The target is a DUF255 domain-containing protein, possibly a single domain of it: MRKLLLIALLATLSFAQSYKDFARDYGYETVYSVAFAKAKKEKKPILMVQVTNYCPWCRKLEKKVLAKEKINTDIHKRFIPLIVNREEAVLPKRFTTPIVPVTYIIDYKDDTKFTKIMGYKNKKDFAHLIK

The starting antibody Fv, numbered sequentially along each chain, is: VH: EVQLVQSGAEVKKPGESLRISCKGSGYTFTDYTIEWVRQMPGKGLEWMGDIQPHYSEITYSPSFQGHVTISADKSISTAYLQWSSLKASDTAMYYCARSGPGLKRGFDYWGQGTLVTVSS VL: DIVMTQTPLSLPVTPGEPASISCKSSQSLLDGNGIINQLTWYLQKPGQSPQLLIYWASNRFSGVPDRFSGSGSGTDFTLKISRVEAEDVGVYYCQNIRSYPFTFGQGTKLEIK

The predicted pose of the binder on its target:
């Protein structure tokens, strides 16, 4: 019983950190208010990806799309990249989502102005939608 | 230690104004939403509304929209519930509670409650 | 508004026996990804503020004894107490936290026979 609880806790902690590992490896912000301040300073929109724990489609978006060199380079040129976990993120209520992954493109002057990409999109479609 | 400390009991007359408070401590106040819950004498729990203090974002239950005002002063880690004109039917226990951050896990810490009595 | 219906409303129990409380919602509390049931259980002991027992249908809050367990999905949820103790007396509430307004069930009063 104690060993099973310990294994379950460790697995939960490891999974909860996976988006932060992605953020570290690909240069994404993880705090909305920090990303918005940076967006204002650099005059670039925010590209915010919302994920959750135990989300295969979120991991697929990270690995098969966002991690690809060409897309990652383009995102860093044009946006302030941000990845947050909806289970813990401190966000304006307008970014509440019942479905993940979701990608928001948020204006740097007025964060009530945004577009969103619902769900997983493959590399080709995602690249087209963030144009 | 996470604490929510509410202002003391109030005895009021119909038509009077009132503001009650809920002070959070032991955590980063602006990371969490403050929820307001009414419990009428001998009755169950009723969600009234909430505020996310970082963004000053308020949501009201339709039953309470226009009847109360929710606000916060994040510089002193305090949320408020306010009536401009009390009615006898406002006699109840009022709780504040904490939720979040992010996808809510329920209301994890509760204030001690503020008893409001409104009688002629 | 999501209507939360608890049964029974009154639950007399002999100490040491199990107890079970049903909560049904008028709409699914499962999130859009089909992962998280946004249903919460509370206990309000006599003269006290409510306290969180179970979140997301089946997760015990910190410090809650393991005799409390939550189960169910979608619209049908159950709180179980494997062996009722005297300190478990009070009113149990389920709550929708999936969508505004965050409605509560009517409450189930648990009493020792």

All structures and effects described here are computed predictions, and none comes from experiment.

Round 1 makes VH Y55S/G102P, and the predicted result, in short, is far worse. In the starting design, VH Y55 in CDR-H2 rests against target Y32, V90, L91 and P92, while VH G102 in CDR-H3 forms a backbone hydrogen bond with target A89. Serine removes the ring, and proline restricts the backbone and has no amide hydrogen to donate. Either could be responsible, but the variant cannot be placed reliably on the target, so its contacts are unknown. The starting sequence remains the working design.

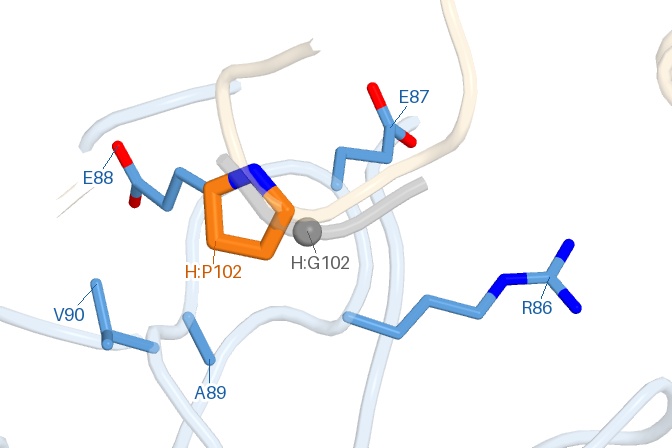
VH G102P is laid onto the earlier pose near target E88, A89 and V90, with the old side chain in gray, the new one in orange and target residues in blue. Each close-up shows one of several predicted models, with close polar atoms joined by dashes; the discussion ignores those that don't recur across predictions.

Round 2 tries VH D50L with VL D31E, which in silico should lower affinity sharply. Both aspartates form salt bridges, VH D50 in CDR-H2 with target K93 and VL D31 in CDR-L1 with target R86. Leucine removes a charge, whereas glutamate keeps one but holds it farther out. No dependable binding pose emerges to show which matters more, and the pair is dropped.

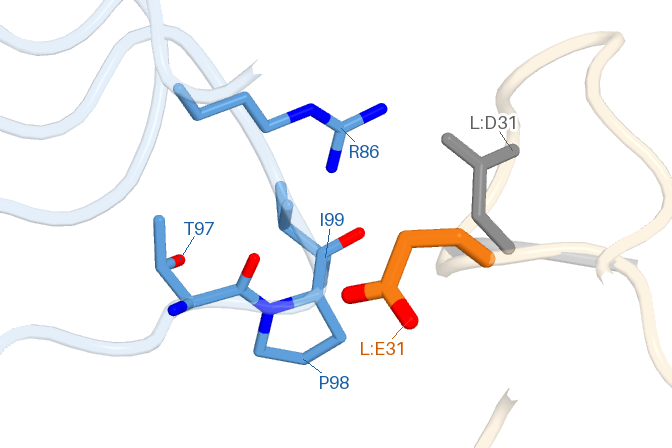
VL D31E is overlaid on the earlier pose beside target R86, P98 and I99.

Round 3 brings VH Y55F/K104N, and once these edits are made, the modelled interaction is strengthened. Without the hydroxyl, VH F55 gives up a hydrogen bond to the backbone of target V90, but it still lies against target Y32, V90, L91 and P92. This suggests that the ring is what this largely nonpolar patch needs. VH position 104 in CDR-H3 has no lasting contact as lysine or asparagine, although its neighbor VH R105 gains a salt bridge with target E87. The credit cannot be divided, and both edits enter the working design.

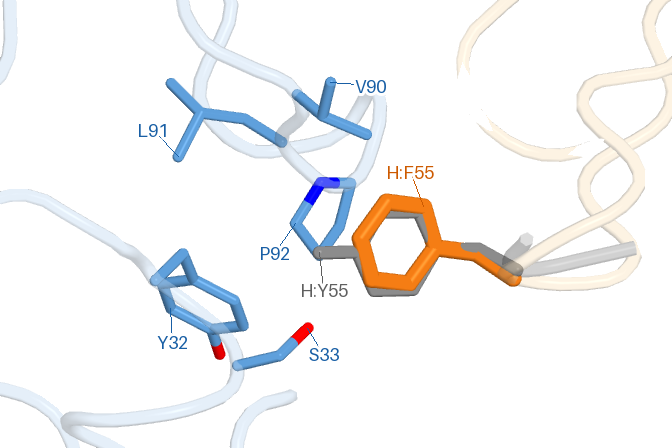
VH Y55F is shown with target Y32, V90, L91 and P92.

Round 4 tests VH I58Y/G102E, and the prediction can be summed up as much worse. VH I58 in CDR-H2 only grazes target K93, while VH G102 bonds to the backbone of target A89. Glutamate there may crowd a close approach and bring negative charge near target E87 and E88. The variant has no reliable placement, however, and the bulky tyrosine may also contribute. Neither edit is kept.

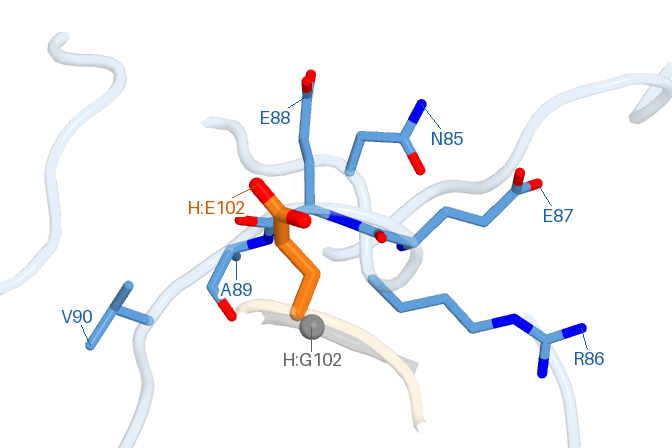
VH G102E is superimposed on the earlier pose near target E87, E88 and A89.

Round 5 pairs VH R105N with VL N33Y, which is expected to reduce affinity greatly. Asparagine is neutral and cannot replace the salt bridge from VH R105 to target E87. In CDR-L1, VL N33 fits against target I99 and V100 and hydrogen-bonds to the latter's backbone, an arrangement that a much larger tyrosine may not reproduce. With no trustworthy pose, both explanations stay open, and the working design is unchanged.

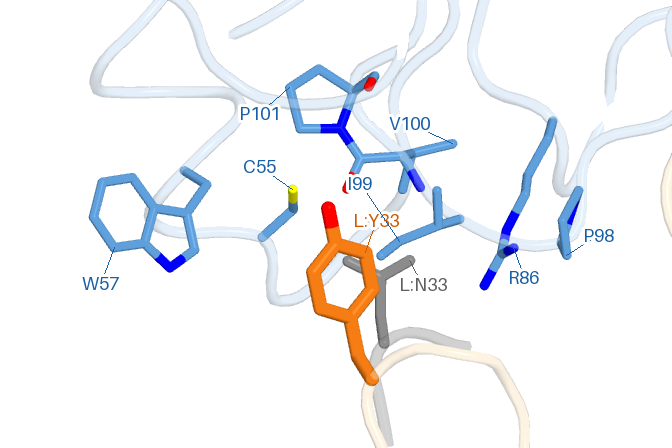
VL N33Y is laid onto the earlier pose beside target P98, I99 and V100.

Round 6 makes VH E57D alone, and with it the predicted interaction grows stronger. In CDR-H2, the glutamate contacts target P92 and K93 and forms a salt bridge with target R94. The shorter aspartate retains only the packing and hydrogen bonds with target K93, while VH R105 gains a hydrogen bond to the backbone of target E87. The loops may settle better around a shorter side chain, though the contacts do not fully explain the gain. The edit is carried forward.

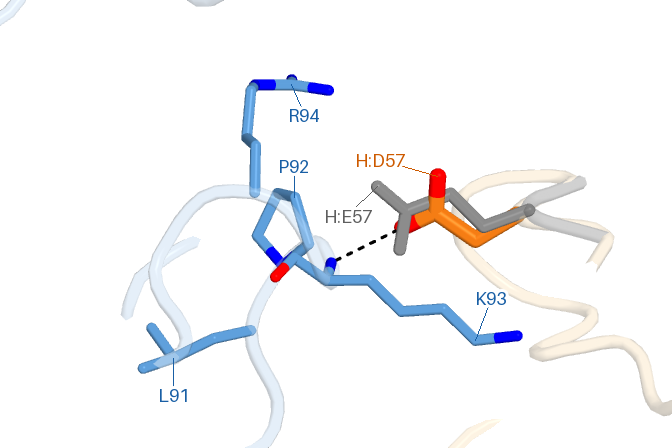
VH E57D is shown with target P92, K93 and R94.

Round 7 introduces VH D50E/H54L, both in CDR-H2, and the computed verdict in a word is better. VH E50 loses the aspartate's salt bridge with target K93 and finds no steady partner. VH L54 trades the histidine's hydrogen bond to target S33 for light contact with target S33 and V90. VH D57 also loses the hydrogen bond from its backbone to target K93. These changes do not account for the improvement, but they suggest that the salt bridge at VH position 50 is dispensable. Both edits join the working design.

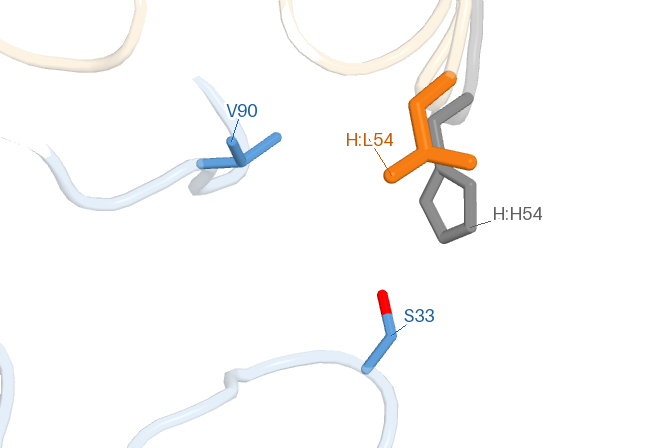
VH H54L is shown beside target S33 and V90.

Round 8 combines VH F55W with VL N33E, which by calculation should weaken binding substantially. Tryptophan meets the same target residues as phenylalanine. VL E33 keeps the hydrogen bond to the backbone of target V100 but no longer nestles against target I99 and V100, and VL W56 in CDR-L2 loses its contact with target E87. A charge may suit that nonpolar stretch poorly, or the larger ring may shift the whole Fv. Both edits are discarded.

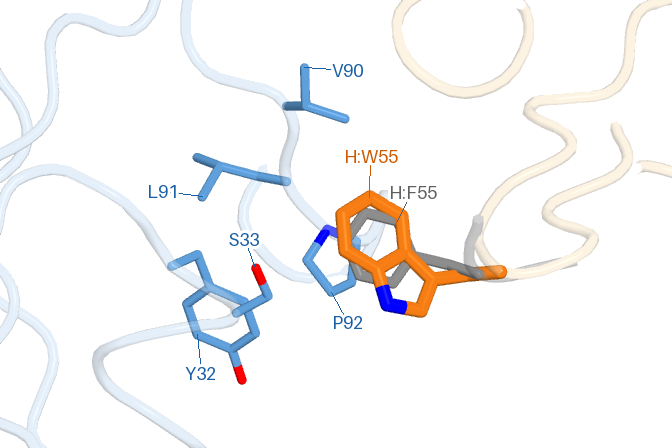
VH F55W is shown among target Y32, V90, L91 and P92.

Round 9 makes VH D108N, after which the modelled interaction stays about as it is in the working design. This CDR-H3 position has no persistent target contact with either side chain, which probably explains why removing its charge matters little. The aspartate stays.

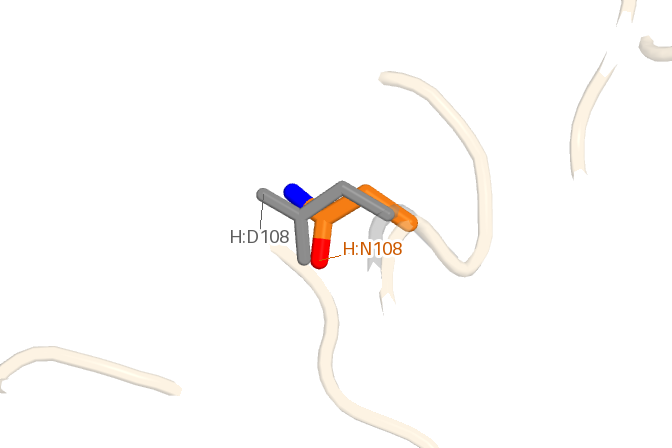
VH D108N is shown with no target residue close enough to draw.

Round 10 tries VH F55I, and the prediction, put briefly, is far worse. The phenylalanine spans target Y32, V90, L91 and P92, whereas the isoleucine variant finds no convincing pose. Because this edit stands alone, it indicates that hydrophobicity is not enough here: a branched side chain probably cannot cover the patch as a flat ring does. The working design keeps VH F55.

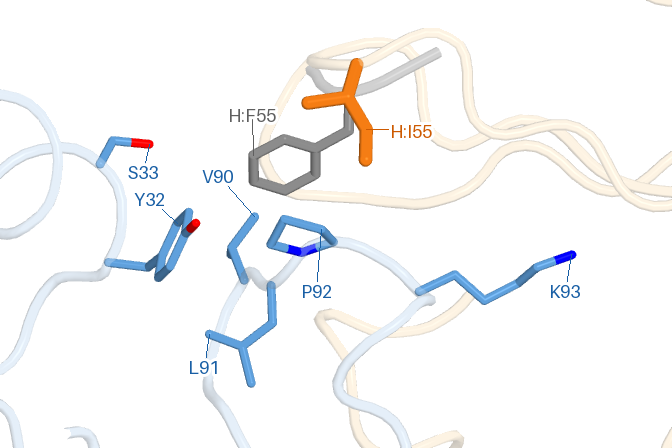
VH F55I is overlaid on the earlier pose near target Y32, V90, L91 and P92.

Round 11 tests VH F55L with VL I36Y, which in silico should cost a great deal of affinity. Leucine takes the aromatic ring away from the patch around target V90. Tyrosine adds bulk in CDR-L1, where VL I36 just brushes target R86 and E87. The complex is too uncertain to give new contacts, and this round alone cannot separate the edits. Neither is adopted.

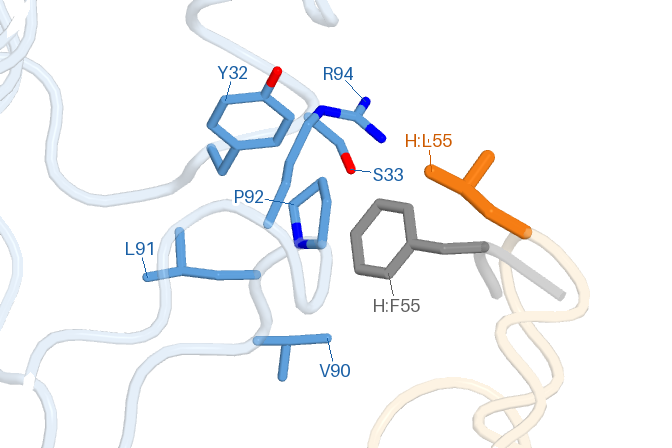
VH F55L is superimposed on the earlier pose beside target Y32, V90, L91 and P92.

Round 12 introduces VH S56D, and with it in place, predicted binding is essentially preserved. Although it lies between the contacting residues VH F55 and D57, this position does not steadily engage the target as serine or aspartate. That may be why the added charge is tolerated. The serine is retained.

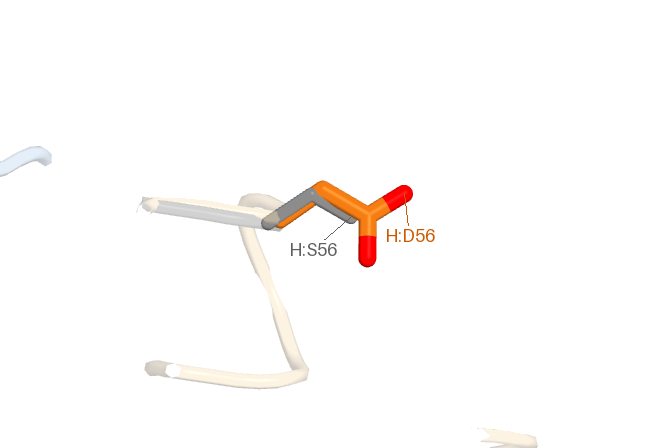
VH S56D is shown without target residues, as none lies near enough.

Round 13 makes VH F55L by itself, and the computed outcome is, simply put, much worse. The ring's packing against target Y32, V90, L91 and P92 gives way to a complex with no reliable pose. Leucine alone is thus enough to produce a loss like that of round 11, which leaves the effect of VL I36Y unknown. Together with isoleucine, it points to a need for an aromatic ring, and the edit is rejected.

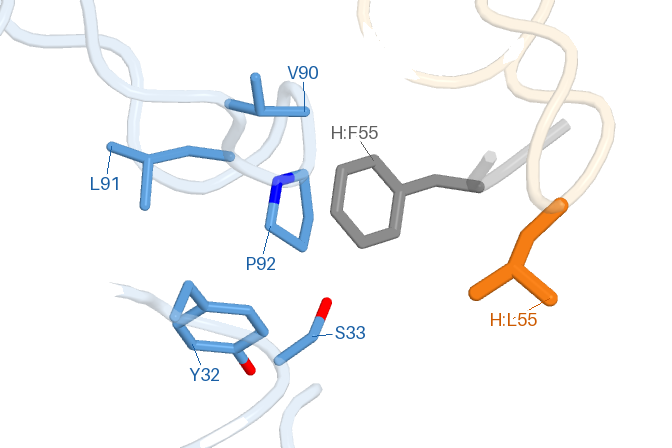
VH F55L is laid onto the earlier pose among target Y32, S33, V90, L91 and P92.

Round 14 joins VH L54Y to VL D31E, and affinity is expected to fall steeply. VH L54 only skims target S33 and V90, while VL D31 forms the salt bridge with target R86. The variant cannot be positioned with confidence. VL D31E also appears in round 2, so the length of this acid may be critical, but it is never tested alone and the tyrosine could be at fault. The pair is set aside.

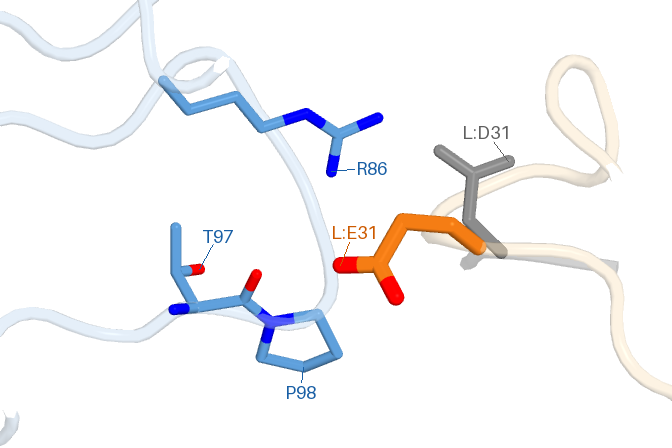
VL D31E is overlaid on the earlier pose near target R86, T97 and P98.

The best design is the working design from round 7, carrying VH D50E/H54L/Y55F/E57D/K104N and an unchanged VL. It is predicted to bind far better than the start, with moderate confidence in the modelled interface.

Its sequence is: VH: EVQLVQSGAEVKKPGESLRISCKGSGYTFTDYTIEWVRQMPGKGLEWMGEIQPLFSDITYSPSFQGHVTISADKSISTAYLQWSSLKASDTAMYYCARSGPGLNRGFDYWGQGTLVTVSS VL: DIVMTQTPLSLPVTPGEPASISCKSSQSLLDGNGIINQLTWYLQKPGQSPQLLIYWASNRFSGVPDRFSGSGSGTDFTLKISRVEAEDVGVYYCQNIRSYPFTFGQGTKLEIK

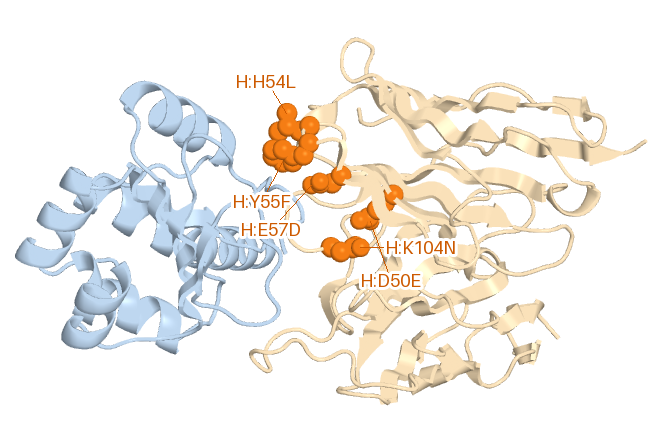
The final complex is shown with the target in pale blue, the binder in pale orange and side chains that differ from the start as orange spheres.

The predictions favor a binder that follows the target's loop residues from R86 to V100. The clearest preference is for an aromatic ring at VH 55, against target Y32, V90, L91 and P92, with phenylalanine in the best design. Aspartate is preferred to glutamate at VH 57, where it joins VH T59 in holding target K93. The favored design also matches target charges, with VH R105 opposite target E87 and VL D31 opposite target R86. It keeps compact residues where it bonds to the target's backbone, including VH G102, VL G32 and VL N33.

The predictions argue against leucine or isoleucine at VH 55. More tentatively, because the evidence comes from paired edits, they disfavor serine or tryptophan there, replacing VH G102 or R105, lengthening VL D31, and enlarging or charging VL N33. They show little to gain from the charge changes at VH 56 and 108, which make no steady contact with the target.